Scientist: The target is the bacterial PTS system glucose-specific EIIA component: MSETLILKAPVSGVVYPLERVPDPVFAQKLVGDGLSVDPTDSCLRAPCAGEVIHVHPASHALTLRTAEGVEVLMHIGIDTVSMKGAGFTPRVKAGDRVETGAPLIDFDLDAVATQAKSLLTQIIITSL

The starting nanobody, numbered sequentially along its chain, is: QVQLQESGGGLVQAGGSLRLSCAASGGTFSNYNVGWFRQAPGKEREFVAASLKSGGSTYYADSVRGRFTISRDNAKNTVYLEMNSLKPEDTAVYYCAAIRISPDSEFYIELKFFWGQGTQVTVSS

All structures and binding effects here are model predictions, so experiments might show something different.

What does the first step, Y108K, I109L, E110D and F113S in the binder's CDR3, do?

Colleague: The modelled interaction gets weaker, so the starting design remains the incumbent. The original residues lie along the target's N-terminal strand, with I109 and F113 making backbone hydrogen bonds to target L7 and E3. Their side chains also meet hydrophobic target residues. The variant has no reliable placement, and no single substitution can be blamed.

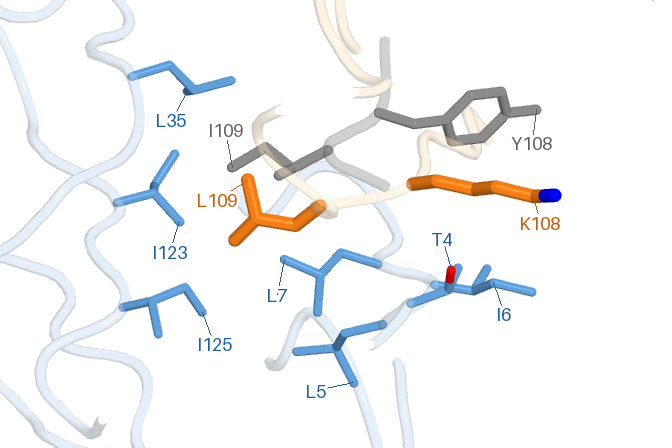
I109L and Y108K near target I6, L7, L35 and I123, with old side chains gray, new ones orange and target residues blue. Each close-up shows one of several predicted models, with close polar atoms joined by dashes; the text goes by what most predictions agree on, which may be fewer bonds.

Scientist: What about L52R in CDR2?

Colleague: That is expected to be a much stronger binder, and it becomes the incumbent. Leucine rested against target G32 and L128. Arginine still lies against L128 and adds hydrogen bonds to the backbone of target T126 and L128. Its long stem and hydrogen-donating tip probably suit this mix of greasy surface and carbonyl oxygens.

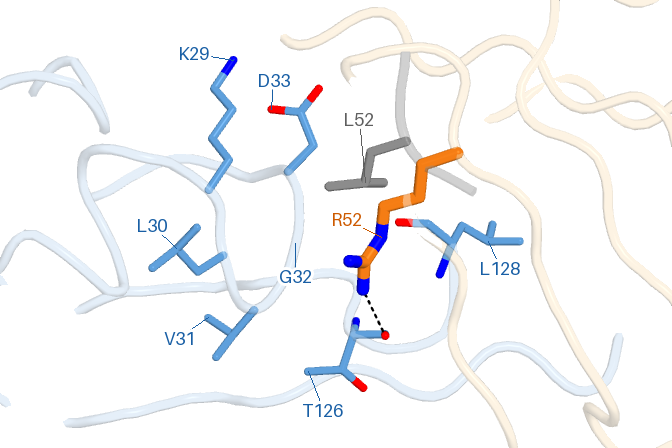
L52R beside target G32, T126 and L128.

Scientist: And Y59F in CDR2 together with F113S?

Colleague: By the model, this variant is far less likely to bind. Y59 sat against target T126 and S127, while F113 covered target E3, L5, E68 and V70. Losing a hydroxyl at one site or a whole ring at the other could matter, but the new complex is too uncertain to tell.

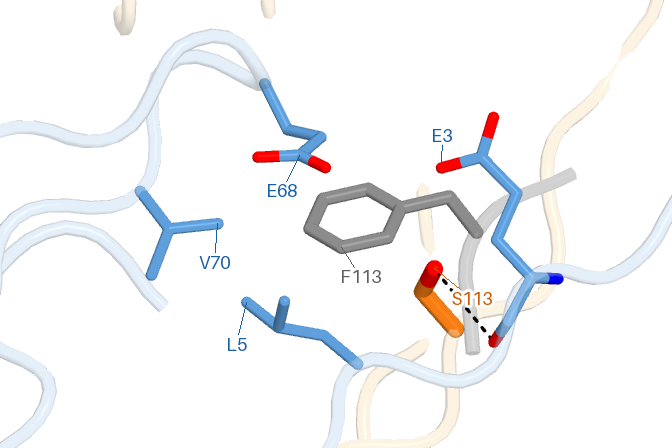
F113S with target E3, L5, E68 and V70.

Scientist: How do E106W, F107L, F113G and F114L fare in CDR3?

Colleague: The modelled interaction gets much weaker, with no dependable binding position. Three rings disappear: F107 from target A9, G13 and V15, F113 from the patch around target L5, and F114 from target S2. Lost packing is a plausible cause, though the substitutions cannot be separated.

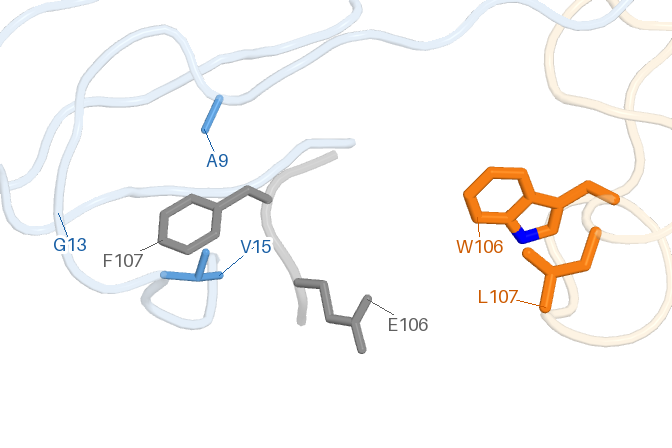
F107L and E106W, laid onto the earlier design's pose, near target A9, G13 and V15.

Scientist: What happens with G55N in CDR2 and D104N in CDR3?

Colleague: The pair makes binding more likely, by the model, and both are carried forward. N55 brushes target K29, where glycine had no lasting contact. N104 grazes target V15 and L35, where aspartate grazed only L35. Elsewhere, binder Y59 gains a hydrogen bond to target E71. Removing a charge near hydrophobic residues may help, but such light contacts explain little.

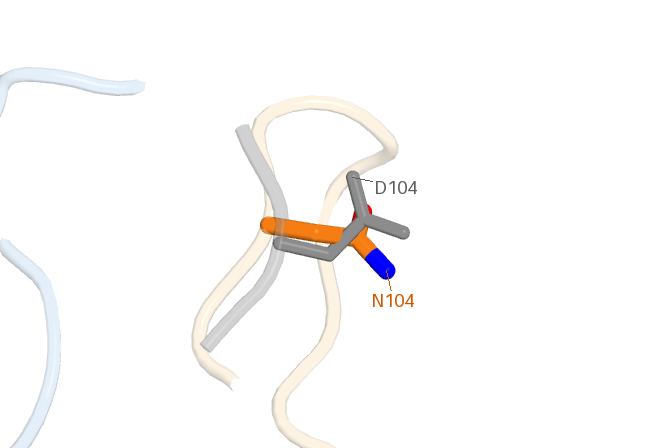
D104N, with no target residue close enough to be drawn.

Scientist: The next step is K112M with F113L, both in CDR3.

Colleague: The result is expected to be a much weaker binder. Position 112 only skims the target strand with either side chain. L113 keeps the backbone bond to target E3, but its packing shifts from target E3 and V70 to L5. Binder E44 also comes near the like-charged target E51. Backbone pairing alone seems insufficient to preserve the fit.

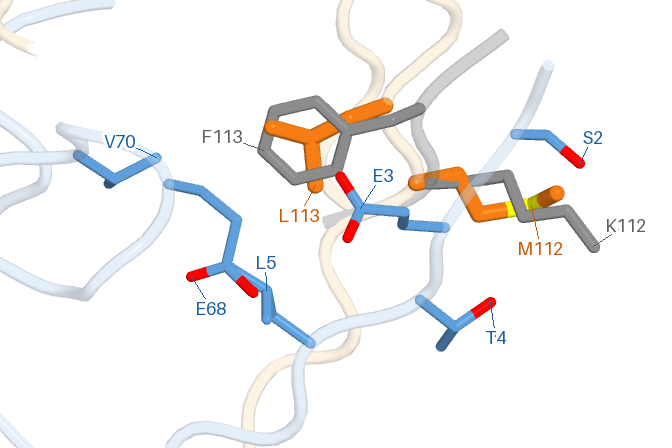
F113L and K112M near target E3, T4, L5 and V70.

Scientist: What does P103W do in CDR3?

Colleague: It weakens the modelled interaction, so the incumbent stays. Proline touched target G34, whereas tryptophan reaches target V15 and L35. Meanwhile binder I101 loses target D33, and binder I109 loses target G34 and I125. In this loop, the bulky ring may gain its contacts at its neighbours' expense.

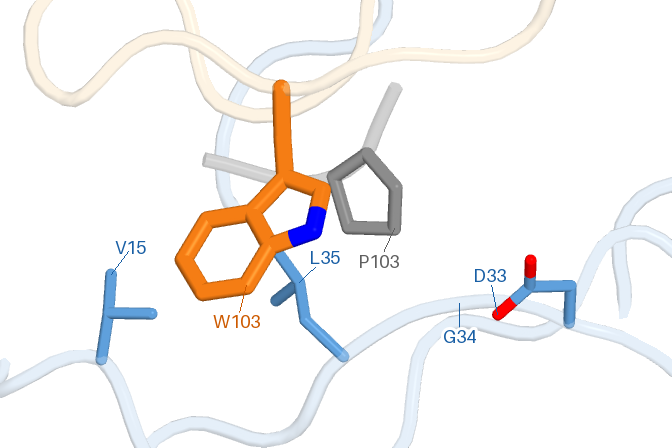
P103W among target V15, D33, G34 and L35.

Scientist: Suppose P103W comes with S105Y and F107G, plus V34A in CDR1?

Colleague: That combination is expected to be a stronger binder and takes over as incumbent. W103 now covers target P17 as well as V15 and L35, and Y105 leans on V15, which serine only brushed. G107 gives up the phenylalanine's broad packing but retains the backbone bond to target A9. Binder position 34 has no steady contact either way. Perhaps removing one ring lets the loop accommodate the new ones.

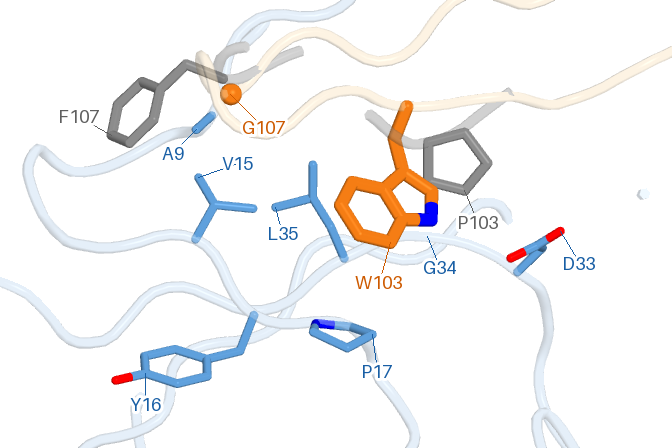
F107G and P103W near target A9, V15, P17 and L35.

Scientist: What if Y105S puts the serine back?

Colleague: Binding becomes less likely, by the model, so tyrosine stays. Serine hardly reaches target V15, and binder I101 loses its contact with target D33. This isolates a contribution from Y105, probably through its ring covering the valine.

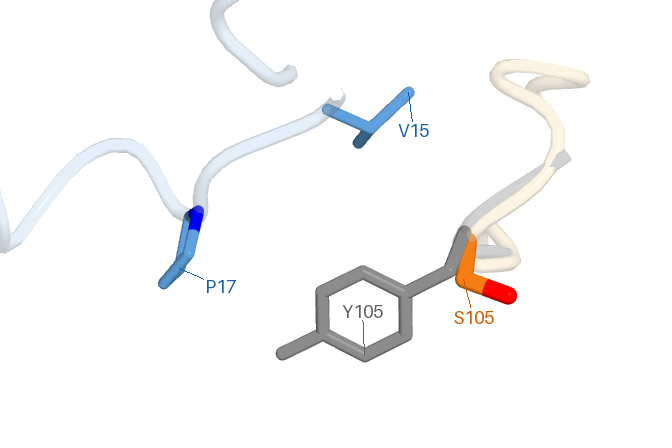
Y105S beside target V15 and P17.

Scientist: And E110Q, further along CDR3?

Colleague: The modelled interaction is essentially unchanged, and the incumbent keeps E110. Both side chains lie across target T4 and I6, suggesting that the negative charge contributes little there.

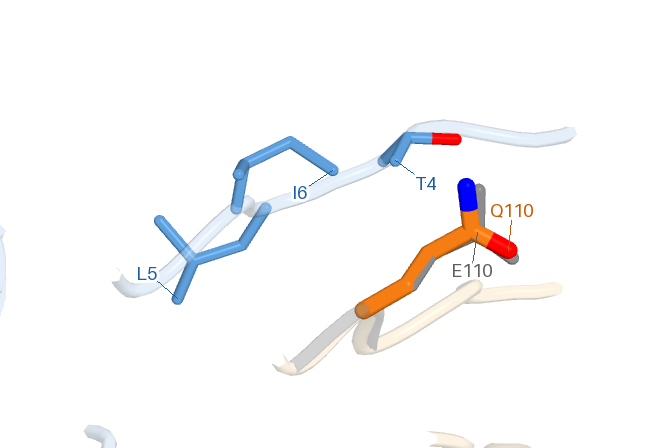
E110Q against target T4, L5 and I6.

Scientist: How about N55S in CDR2?

Colleague: It is expected to bind about as well, so N55 remains. Either residue makes only glancing contact with target K29 and L30, which may leave little to choose between two small polar side chains.

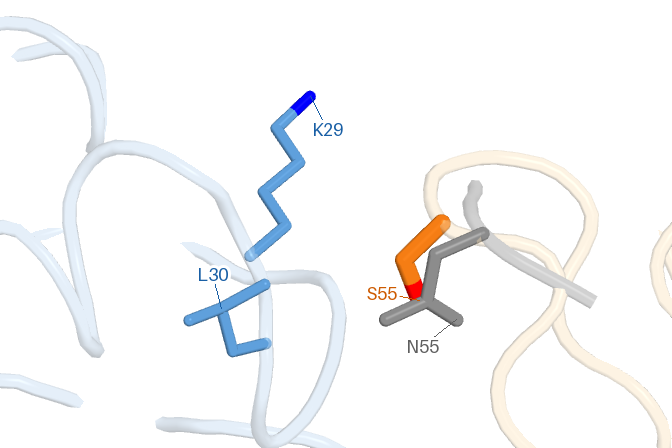
N55S near target K29 and L30.

Scientist: What comes of N33D in the binder's CDR1?

Colleague: The modelled interaction gets stronger, giving a new incumbent. Aspartate actually touches target L128 less than asparagine did. Around it, binder R45 gains a salt bridge to target E3, binder F47 meets L128, and binder R52 trades its L128 contacts for target V31. The benefit may come from that rearrangement, since the aspartate's own contact doesn't explain it.

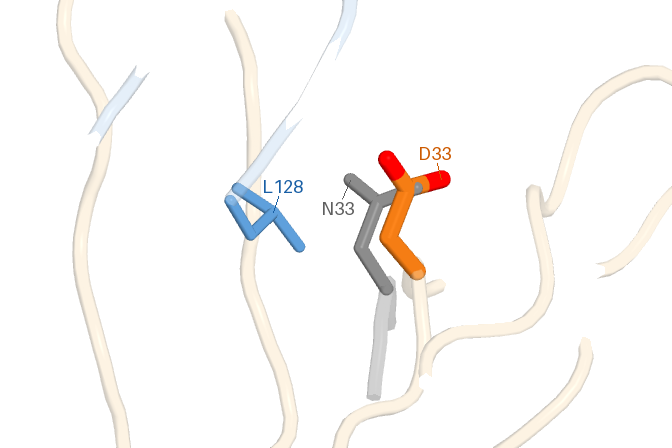
N33D next to target L128.

Scientist: What does R52K do in CDR2?

Colleague: By the model, the lysine variant is far less likely to bind. Arginine lay against target V31 and bonded to the backbone of target T126; lysine turns to target L128 instead. Binder S54 loses its hold on target K29, and the R45 salt bridge goes too. Positive charge alone seems inadequate, and arginine's broad, forked tip may explain its advantage over both lysine and leucine.

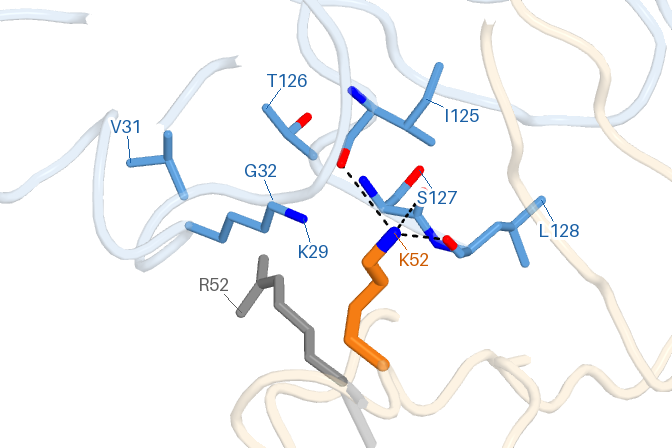
R52K among target K29, V31, T126 and L128.

Scientist: And Y108E in CDR3?

Colleague: Predicted binding stays about level, and Y108 is retained. Tyrosine rested on target K8, while glutamate just skims target L7, K8 and L35, forming no salt bridge. Binder I109 gains contact with target I125, which might offset the lost ring.

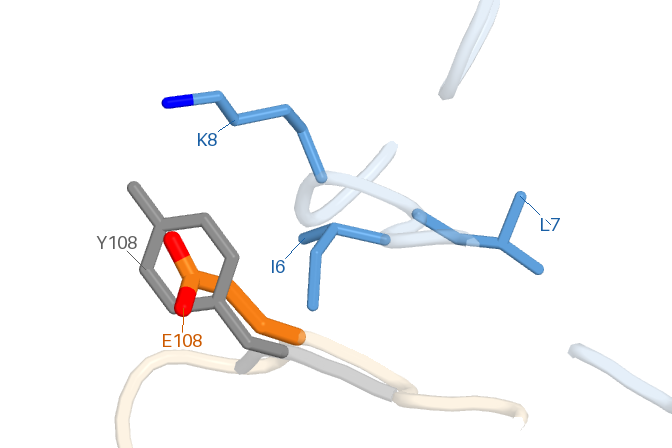
Y108E alongside target I6, L7 and K8.

Scientist: What about Y108L paired with F113L?

Colleague: That is expected to be a weaker binder. L108 still meets target K8, and L113 keeps the backbone bond to target E3, so the local contacts don't explain it. Further away, binder R45 loses its salt bridge, and binder F47 and R52 part from target L128 and V31, respectively. The whole nanobody may sit differently.

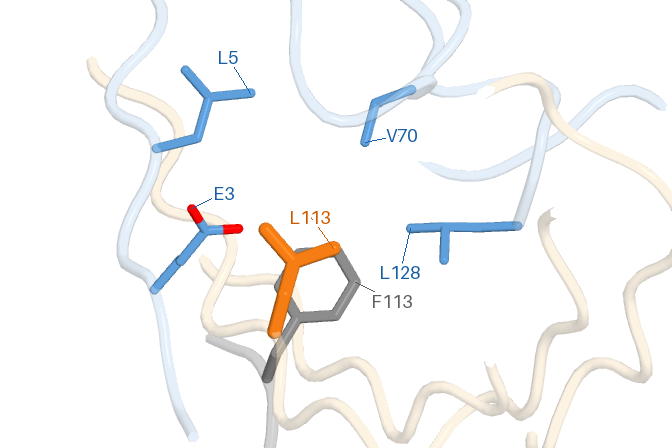
F113L with target E3, L5, V70 and L128.

Scientist: How does Y59N fare in CDR2?

Colleague: The modelled interaction weakens, so Y59 stays. Tyrosine lay against target S127 and hydrogen-bonded to the backbone of target L128. The shorter asparagine bonds to S127 instead, while binder R52 loses target V31 and binder S54 loses its bond to target K29. Tyrosine's size may help seat the whole loop.

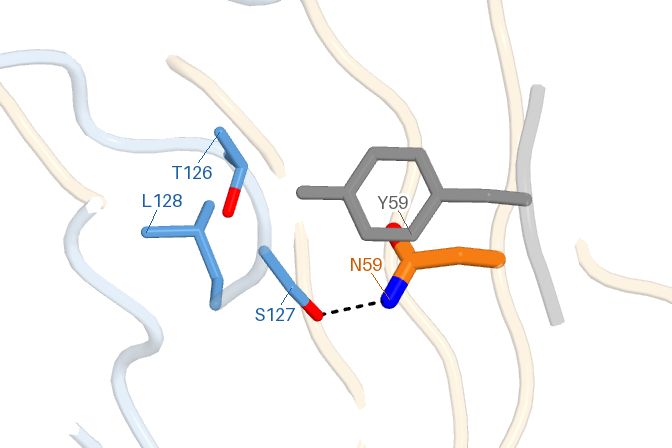
Y59N beside target T126, S127 and L128.

Scientist: And K112Q in CDR3?

Colleague: It is about equally likely to bind, by the model, and the incumbent stands. Lysine leaned on target S2, whereas glutamine lightly brushes target S2, E3 and T4. Lysine had no salt bridge to lose, which may explain the tolerance.

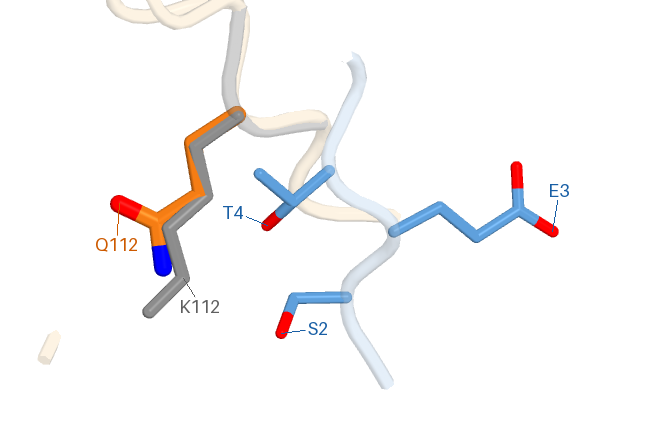
K112Q near target S2, E3 and T4.

Scientist: Which design comes out best overall?

Colleague: The one carrying N33D, V34A, L52R, G55N, P103W, D104N, S105Y and F107G. It is expected to be a much stronger binder than the start, and its interface is confidently predicted.

Its sequence is: QVQLQESGGGLVQAGGSLRLSCAASGGTFSNYDAGWFRQAPGKEREFVAASRKSNGSTYYADSVRGRFTISRDNAKNTVYLEMNSLKPEDTAVYYCAAIRISWNYEGYIELKFFWGQGTQVTVSS

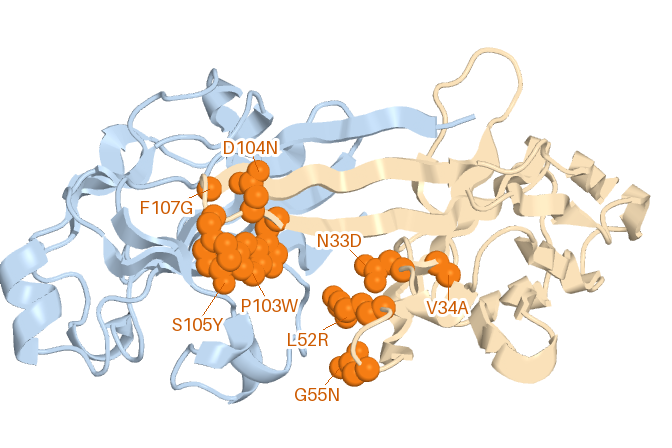
The final complex, with the target pale blue, the binder pale orange and side chains that differ from the start as orange spheres.

Scientist: So what does this target want from a binder?

Colleague: The predictions favor an extended stretch paired with the target's N-terminal segment, with binder positions 107, 109, 111, 113 and 115 making backbone bonds to target A9, L7, L5, E3 and M1. Hydrophobic I109 and L111 pack beside that pairing. Aromatic W103 and Y105 cover the patch around target V15, although tryptophan is favored only with its accompanying substitutions.

At the target's C-terminal end, they favor arginine at binder position 52 and tyrosine at 59, each combining packing with a hydrogen bond to the target backbone. Binder F37, F47 and I99 surround target L128, and aspartate is preferred to asparagine at binder position 33, perhaps indirectly.

Binder positions 55, 108, 110 and 112 tolerate the single polar substitutions tried. The changes to avoid are lysine or leucine at 52, asparagine at 59 and serine at 105. Keeping F113 also looks prudent: every variant replacing it is predicted to bind more weakly, though none changes it alone.